# Side-chain edits in a minibinder against a PadR-family regulator

The target is a DNA-binding transcriptional regulator of the PadR family, from Bacillales.

Target sequence: MKEMLPLTEAFYYILIVLYTEPSHGYGIMQDTEKRSGGRVKIGAGTLYTALNTLLNKGLIELYPVPEGTDARRKMYAITEMGKQVVEAEVARLEELVQVGRQALITNKR

Starting binder sequence: SEIVRQVRTQVEAAFSASLEAGDYGLVSPDLKREIARIRREFDAFDAISSGLSAAELQRQADVLLAQLKSYFEKLDRAAAQ

All structures and binding effects described here are predicted by computer rather than measured in a laboratory.

## Candidate 1: E20->Q

What is the predicted verdict on E20->Q?

Result: Detrimental. In the binder's first helix, E20 lies against target H24 and Y26 and forms hydrogen bonds with target Y48 and the backbone of G25 and Y26. With glutamine, the binder cannot be placed reliably. A carboxylate probably suits this cluster of hydrogen-bond donors better than a neutral amide of similar shape. The starting design remains the parent sequence, the best so far and the basis for the next edit.

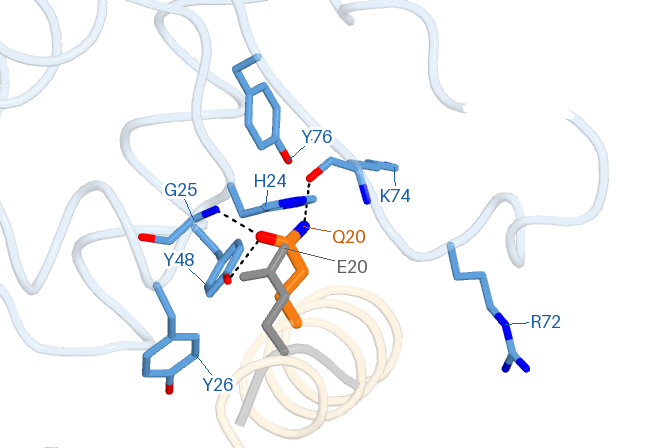
E20->Q, with the old side chain in gray, the new one in orange, and target residues including H24, G25, Y26 and Y48 in blue. These views use one predicted model apiece and draw its polar contacts as dashes; the description keeps to bonds found in a majority of the models.

## Candidate 2: A21->I

Does A21->I give better predicted affinity than the parent sequence has?

Result: No, about equal affinity. Alanine and isoleucine at this first-helix position both rest against target Y26. Elsewhere, binder F15 loses target R72, and binder L19 no longer nestles against target D70 and R73, which may offset any benefit from the larger side chain. The edit is not kept.

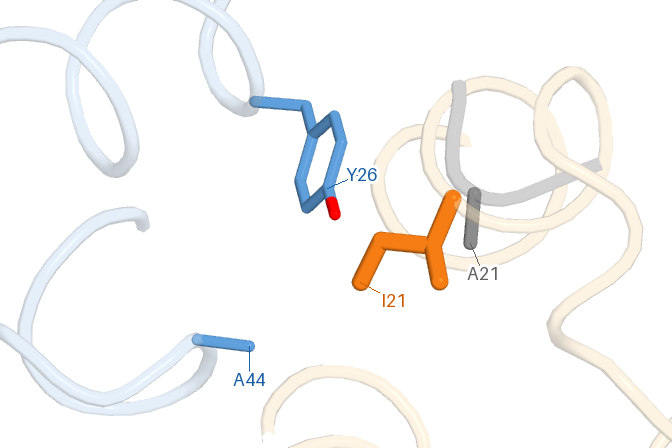
A21->I beside target Y26 and A44.

## Candidate 3: F15->E/E20->Y

In which direction, if any, does predicted binding move with F15->E/E20->Y?

Result: Upward; it improves. In the first helix, Y20 gives up the glutamate's hydrogen bonds, lies along target H24, R73 and K74, and bonds to the K74 backbone. Binder S16 switches its hydrogen bond from the backbone of target R72 to that of K74. E15 only grazes target R72, where F15 rests against it.

The tyrosine's fit along this target loop is a plausible source of the gain, but the edits arrive together and neither can take the credit. Both enter the parent sequence.

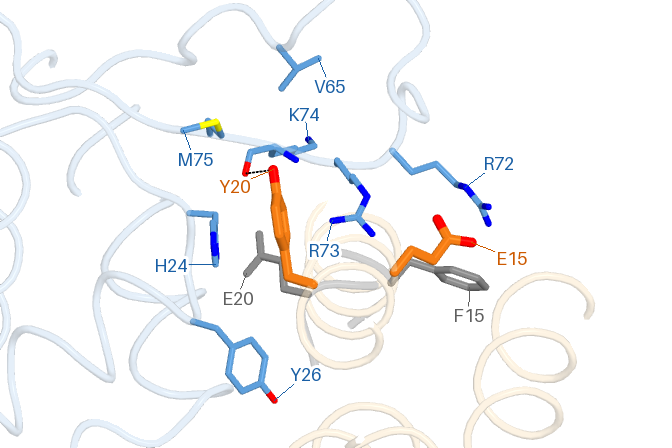
F15->E/E20->Y with target residues including H24, R72, R73 and K74.

## Candidate 4: A13->D

Is A13->D expected to hurt or help binding?

Result: It helps, by a large margin. In the first helix, A13 simply touches target Y48. Aspartate keeps that contact and adds a hydrogen bond to target N52 and a salt bridge with target K74, while binder Q10 loses its hydrogen bond to target T49. A short, negatively charged side chain appears well matched to the neighboring amide and positive lysine. D13 is carried forward.

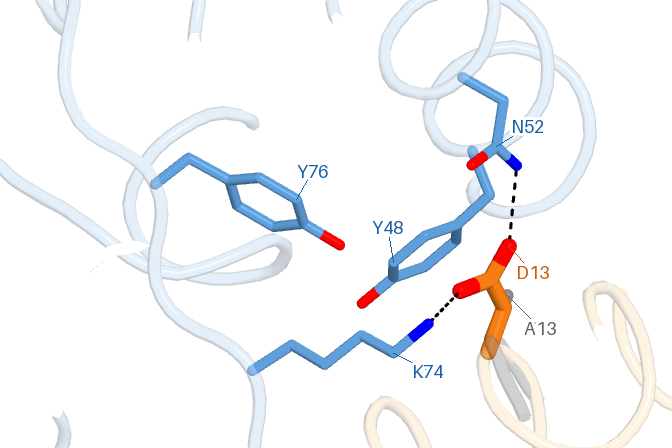
A13->D among target Y48, N52, K74 and Y76.

## Candidate 5: A21->M

Is modelled binding worse or better with A21->M?

Result: Better. Methionine retains the alanine's contact with target Y26, and binder Y24 and L26 now meet that ring too, although binder Y20 loses its hydrogen bond to the target K74 backbone. The flexible, unbranched side chain may gather a hydrophobic cluster around the ring more readily than isoleucine does, though the two are tested in different parent sequences. M21 is kept.

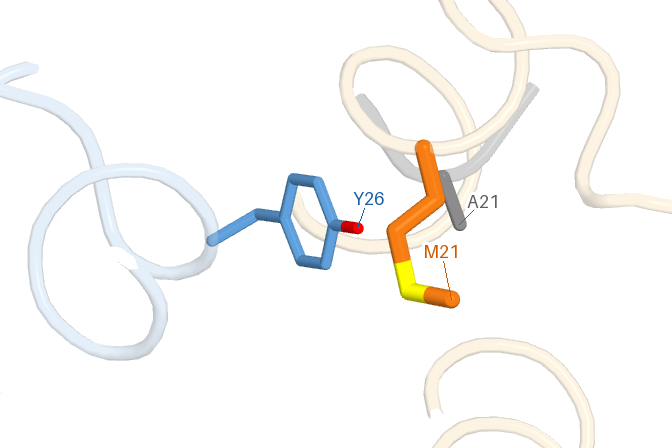
A21->M next to target Y26.

## Candidate 6: D76->F

What is the computed verdict on D76->F?

Result: Strongly detrimental. D76, in the binder's third helix, sits against target G43 and A44 and hydrogen-bonds to the A44 backbone. The variant has no dependable bound arrangement. Aspartate suits the exposed backbone NH groups at the start of a helix, whereas phenylalanine cannot replace that bond and probably crowds the site. The parent sequence keeps D76.

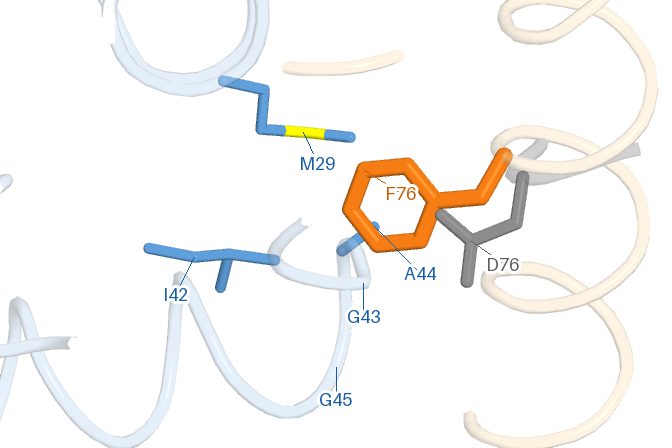
D76->F laid onto the parent sequence's pose, near target G43, A44 and G45.

## Candidate 7: Y20->E/M21->Y

Does Y20->E/M21->Y improve on the predicted affinity of the parent sequence?

Result: No, affinity is poorer. E20 regains hydrogen bonds to target Y48 and the G25 and Y26 backbone, but lacks the tyrosine's contacts with target R73 and K74. Binder Y21 touches target Y26, as methionine does. Meanwhile, binder L26 leaves that ring, and the binder L19 backbone loses its bond to target R73. Either edit could be responsible, and neither is kept.

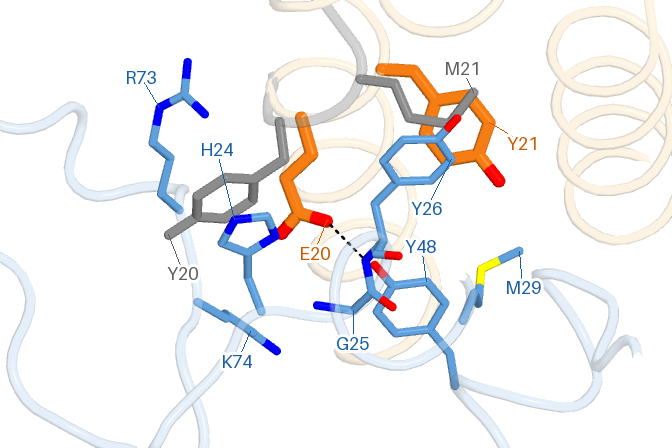
Y20->E/M21->Y with target residues including H24, Y26, Y48, R73 and K74.

## Candidate 8: Y24->F

Which way, if at all, does Y24->F shift computed binding?

Result: No clear shift. Either ring at this first-helix position leans on target Y26, which suggests that the binder's hydroxyl group contributes little here. The parent sequence retains Y24.

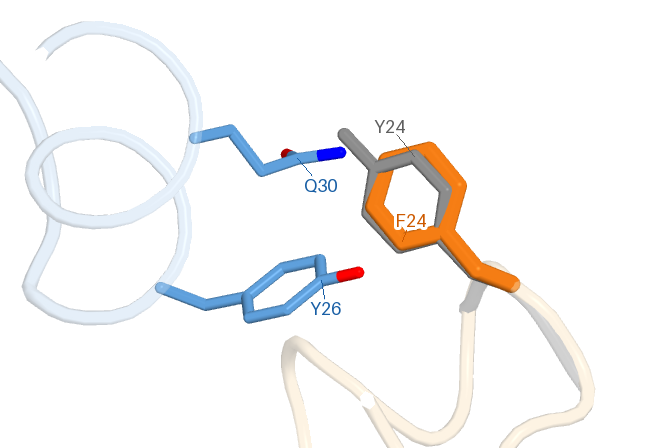
Y24->F beside target Y26 and Q30.

## Candidate 9: L65->F

Does L65->F hurt or help predicted binding?

Result: Neither. This position in the binder's third helix makes no lasting contact with the target as leucine or as phenylalanine, so the larger side chain presumably has nothing to engage. L65 stays.

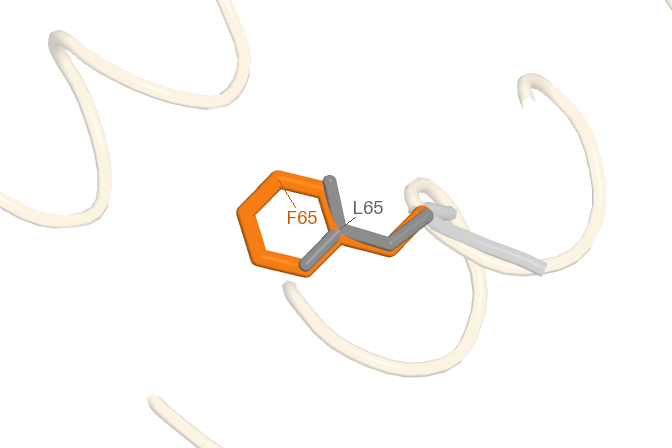
L65->F, with no target residue near enough to be drawn.

## Candidate 10: E15->Q

Is binding predicted to be worse or better with E15->Q?

Result: Neither; it is essentially unchanged. Glutamate and glutamine both just brush target R72 from the first helix. Removing the charge has little effect, so attraction to that arginine seems unimportant at this position. The edit is set aside.

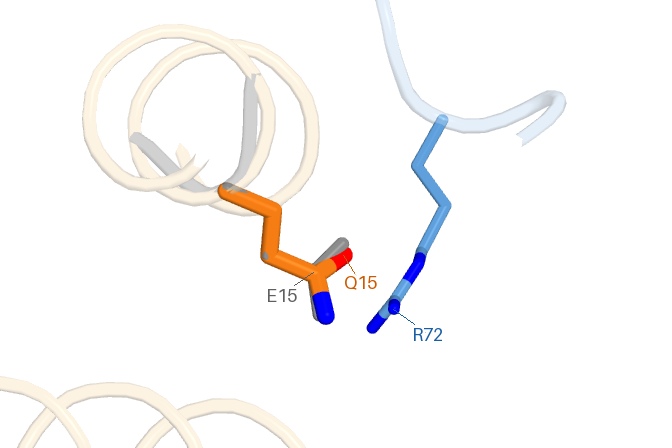
E15->Q near target R72.

## Candidate 11: L26->Y/F72->V

What verdict do the predictions give on L26->Y/F72->V?

Result: Strongly detrimental. In the third helix, F72 covers target A44, G45 and Y48, while valine reaches only A44. At binder loop position 26, tyrosine still touches target Y26, as leucine does. The lost aromatic coverage is the visible cost, but this pair alone cannot show how the penalty divides. Neither edit is adopted.

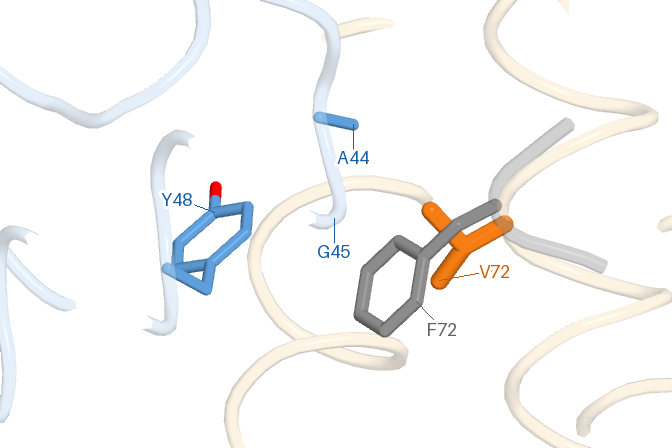
F72->V facing target A44, G45 and Y48.

## Candidate 12: S16->Y

Is S16->Y expected to give better affinity than the parent sequence has?

Result: No, far poorer affinity. In the first helix, S16 tucks against target K74 and hydrogen-bonds to its backbone. No trustworthy placement emerges for the tyrosine variant. A serine this close to the target's main chain probably leaves too little room for a bulky ring. S16 is retained.

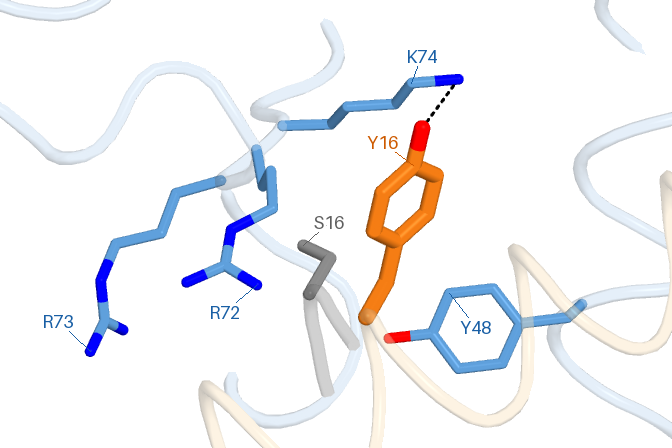
S16->Y with target Y48, R72, R73 and K74.

## Candidate 13: F72->V

In which direction, if any, does F72->V alone move modelled binding?

Result: Downward; it deteriorates. Valine again keeps target A44 and loses G45 and Y48. Glycine leaves a shallow patch on the target helix, which a broad ring likely covers better than a short, branched side chain. The decline is milder than in candidate 11, suggesting that L26->Y adds a cost in that pairing. F72 stays.

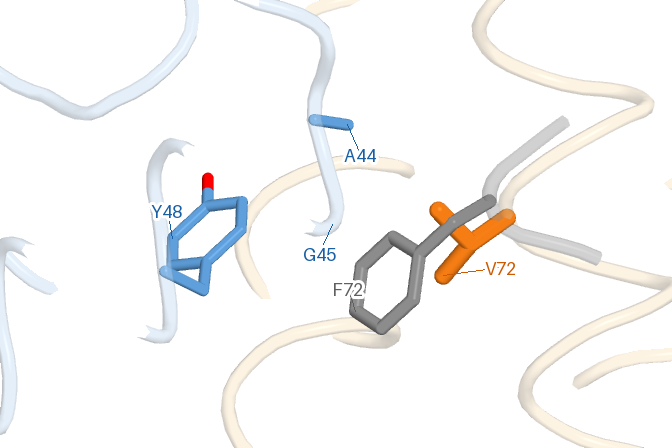
F72->V beside target A44, G45 and Y48.

## Candidate 14: S16->D

Is S16->D predicted to hurt or help binding?

Result: Neither. Aspartate preserves the serine's contact and backbone bond with target K74, and also touches and hydrogen-bonds to target Y48. The binder A17 backbone gains a bond to Y48 and binder Y20 gains one to the K74 backbone, but binder F72 loses touch with Y48. That loss, or the cost of stripping water from a carboxylate, may cancel the added bonds. The parent sequence is unchanged.

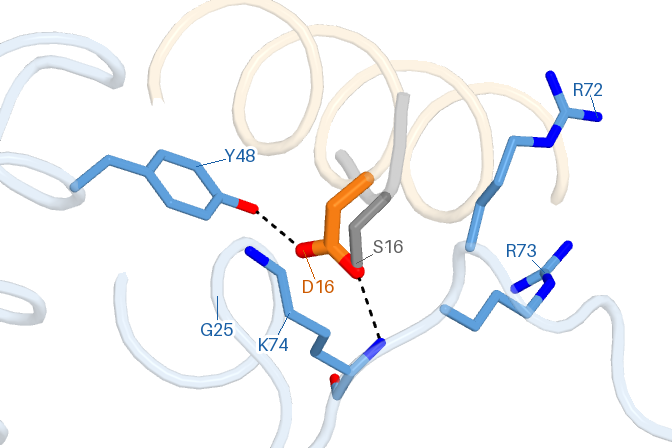
S16->D among target residues including Y48, R73 and K74.

## Candidate 15: F72->N/D76->L

Is computed binding worse or better with F72->N/D76->L?

Result: Much worse. The third helix gives up both the ring that covers target A44, G45 and Y48 and the carboxylate that bonds to the A44 backbone. The variant's bound position is uncertain, so its contacts cannot be described. Putting a polar group at a hydrophobic contact and a hydrocarbon at a hydrogen-bonding site plausibly mismatches both. The pair is dropped.

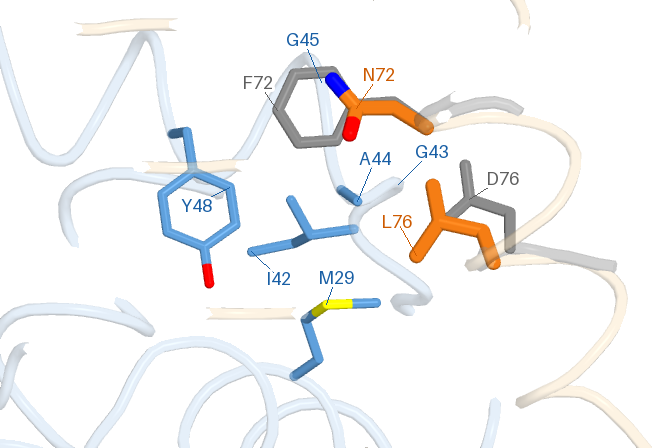
F72->N/D76->L laid onto the parent sequence's pose, near target G43, A44, G45 and Y48.

## Candidate 16: L19->H/L26->P

What is the modelled verdict on L19->H/L26->P?

Result: Strongly detrimental. In the first helix, L19 lies against target D70, R72 and R73, and its backbone bonds to R73. Binder loop residue L26 meets target Y26. The variant yields no convincing complex. Histidine may fit the target loop less well, and proline may distort the binder loop, but their effects cannot be separated. Both leucines remain.

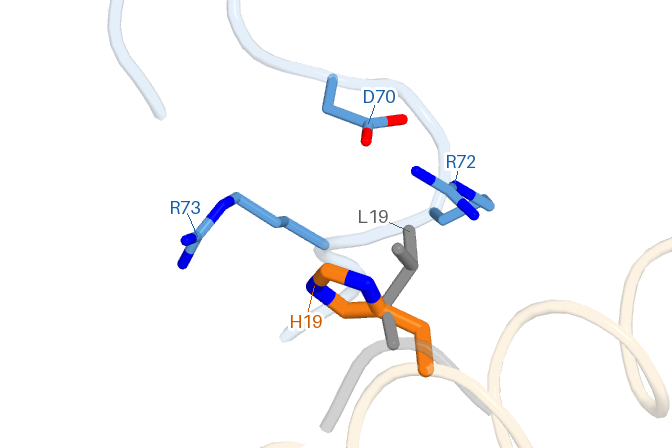
L19->H beside target D70, R72 and R73.

## Candidate 17: D13->F/L19->Q

Does D13->F/L19->Q give better computed affinity than the parent sequence has?

Result: No, far poorer affinity. F13 rests on target L47, Y48 and L51 but forfeits the hydrogen bond to N52 and the salt bridge with K74. Q19 keeps the leucine's contacts and adds hydrogen bonds to target D70 and R73.

Nearby contacts shift as well: binder T9 and Q10 engage target Y48 while binder A17 and F72 leave it, and binder E12 settles against target K74. Losing the aspartate's polar contacts is a likely cause, given candidate 4, though neither edit is tested alone. Neither is carried forward.

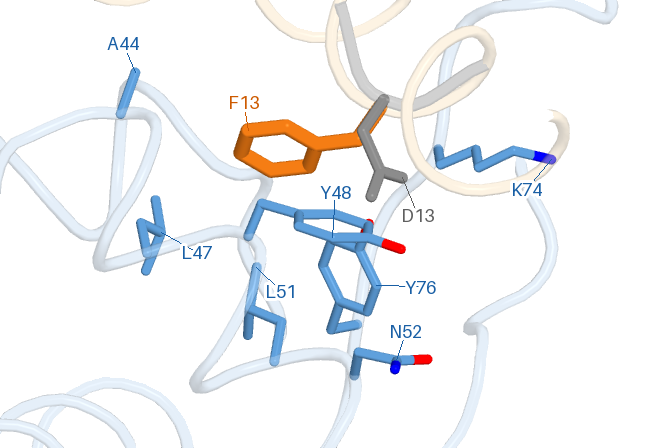
D13->F with target residues including L47, Y48, L51, N52 and K74.

## Candidate 18: S16->Q/F72->S

Which way, if at all, is binding expected to move with S16->Q/F72->S?

Result: Sharply downward. The edits replace the serine fitted against target K74 and the ring spanning target A44, G45 and Y48, and the variant cannot be positioned with any certainty. Glutamine may be too long for the first site and serine too small for the second, although their separate costs are unknown. The parent sequence stands.

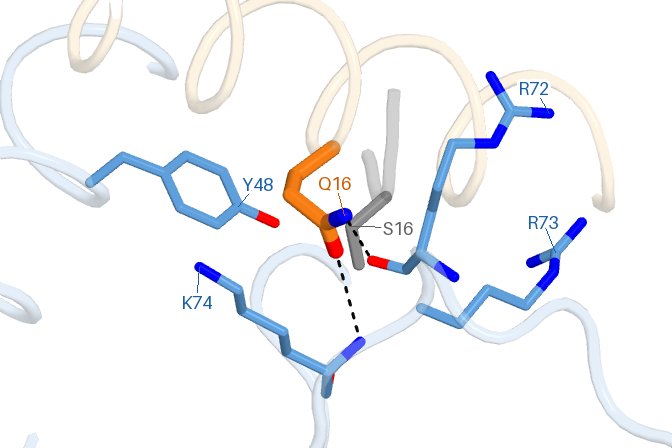
S16->Q near target Y48, R72, R73 and K74.

## Candidate 19: A17->L/Y20->D

Is predicted binding worse or better with A17->L/Y20->D?

Result: Neither; it is about the same. In the first helix, A17 touches target Y48, and leucine also reaches target Y26 and A44. D20 stays against target H24 but trades the tyrosine's packing along R73 and K74 for a hydrogen bond to H24 and a salt bridge with R73. The edits may each be neutral or may offset one another. They are not kept.

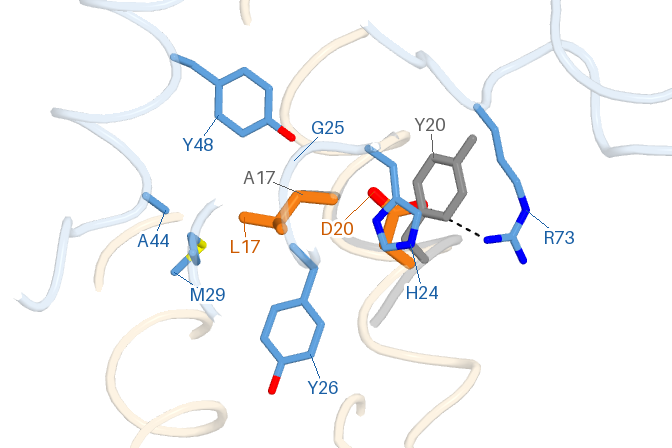
A17->L/Y20->D with target residues including H24, Y26, A44, Y48 and R73.

## The resulting design

Candidate 5 is the best overall. It carries A13->D/F15->E/E20->Y/A21->M and is predicted to bind far better than the starting design, with a confidently modelled interface.

Final binder sequence: SEIVRQVRTQVEDAESASLYMGDYGLVSPDLKREIARIRREFDAFDAISSGLSAAELQRQADVLLAQLKSYFEKLDRAAAQ

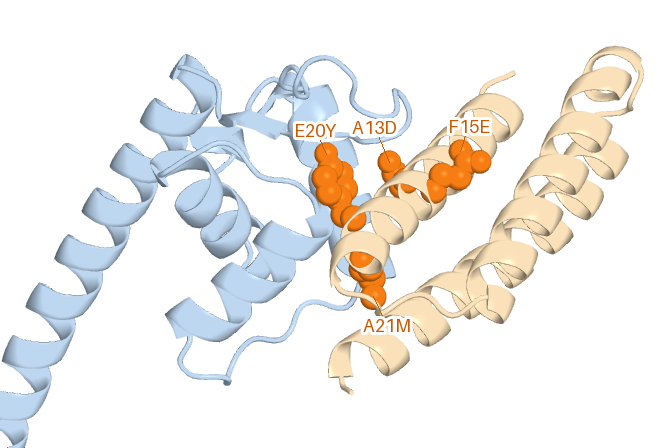
The whole final complex, with the target in pale blue, the binder in pale orange and the side chains that differ from the start as orange spheres.

## What does this target want from a binder?

Along the binder's first helix, the predictions most clearly favor aspartate at 13, where it reaches target N52 and K74. Binder E12 and D23 add salt bridges with target K74 and R73, respectively, though neither is varied. Position 16 suits a short hydrogen-bonding residue, serine or aspartate, while A17 rests on target Y48. Binder L19 and Y20 line the target loop around R73, but support for those choices comes from paired edits, and aspartate at 20 does about as well when accompanied by leucine at 17.

Around target Y26, the predictions favor a hydrophobic cluster of methionine at binder position 21, tyrosine or phenylalanine at 24, and leucine at 26. In the third helix, they favor phenylalanine at 72 to cover target A44, G45 and Y48, and aspartate at 76 to bond with the A44 backbone.

The predictions argue against a bulky ring at binder position 16 or 76, a smaller side chain at 72, glutamine in place of glutamate at 20, and probably a hydrophobic ring at 13. The edits tried alone at 15 and 65, which have little or no contact with the target, offer no predicted gain.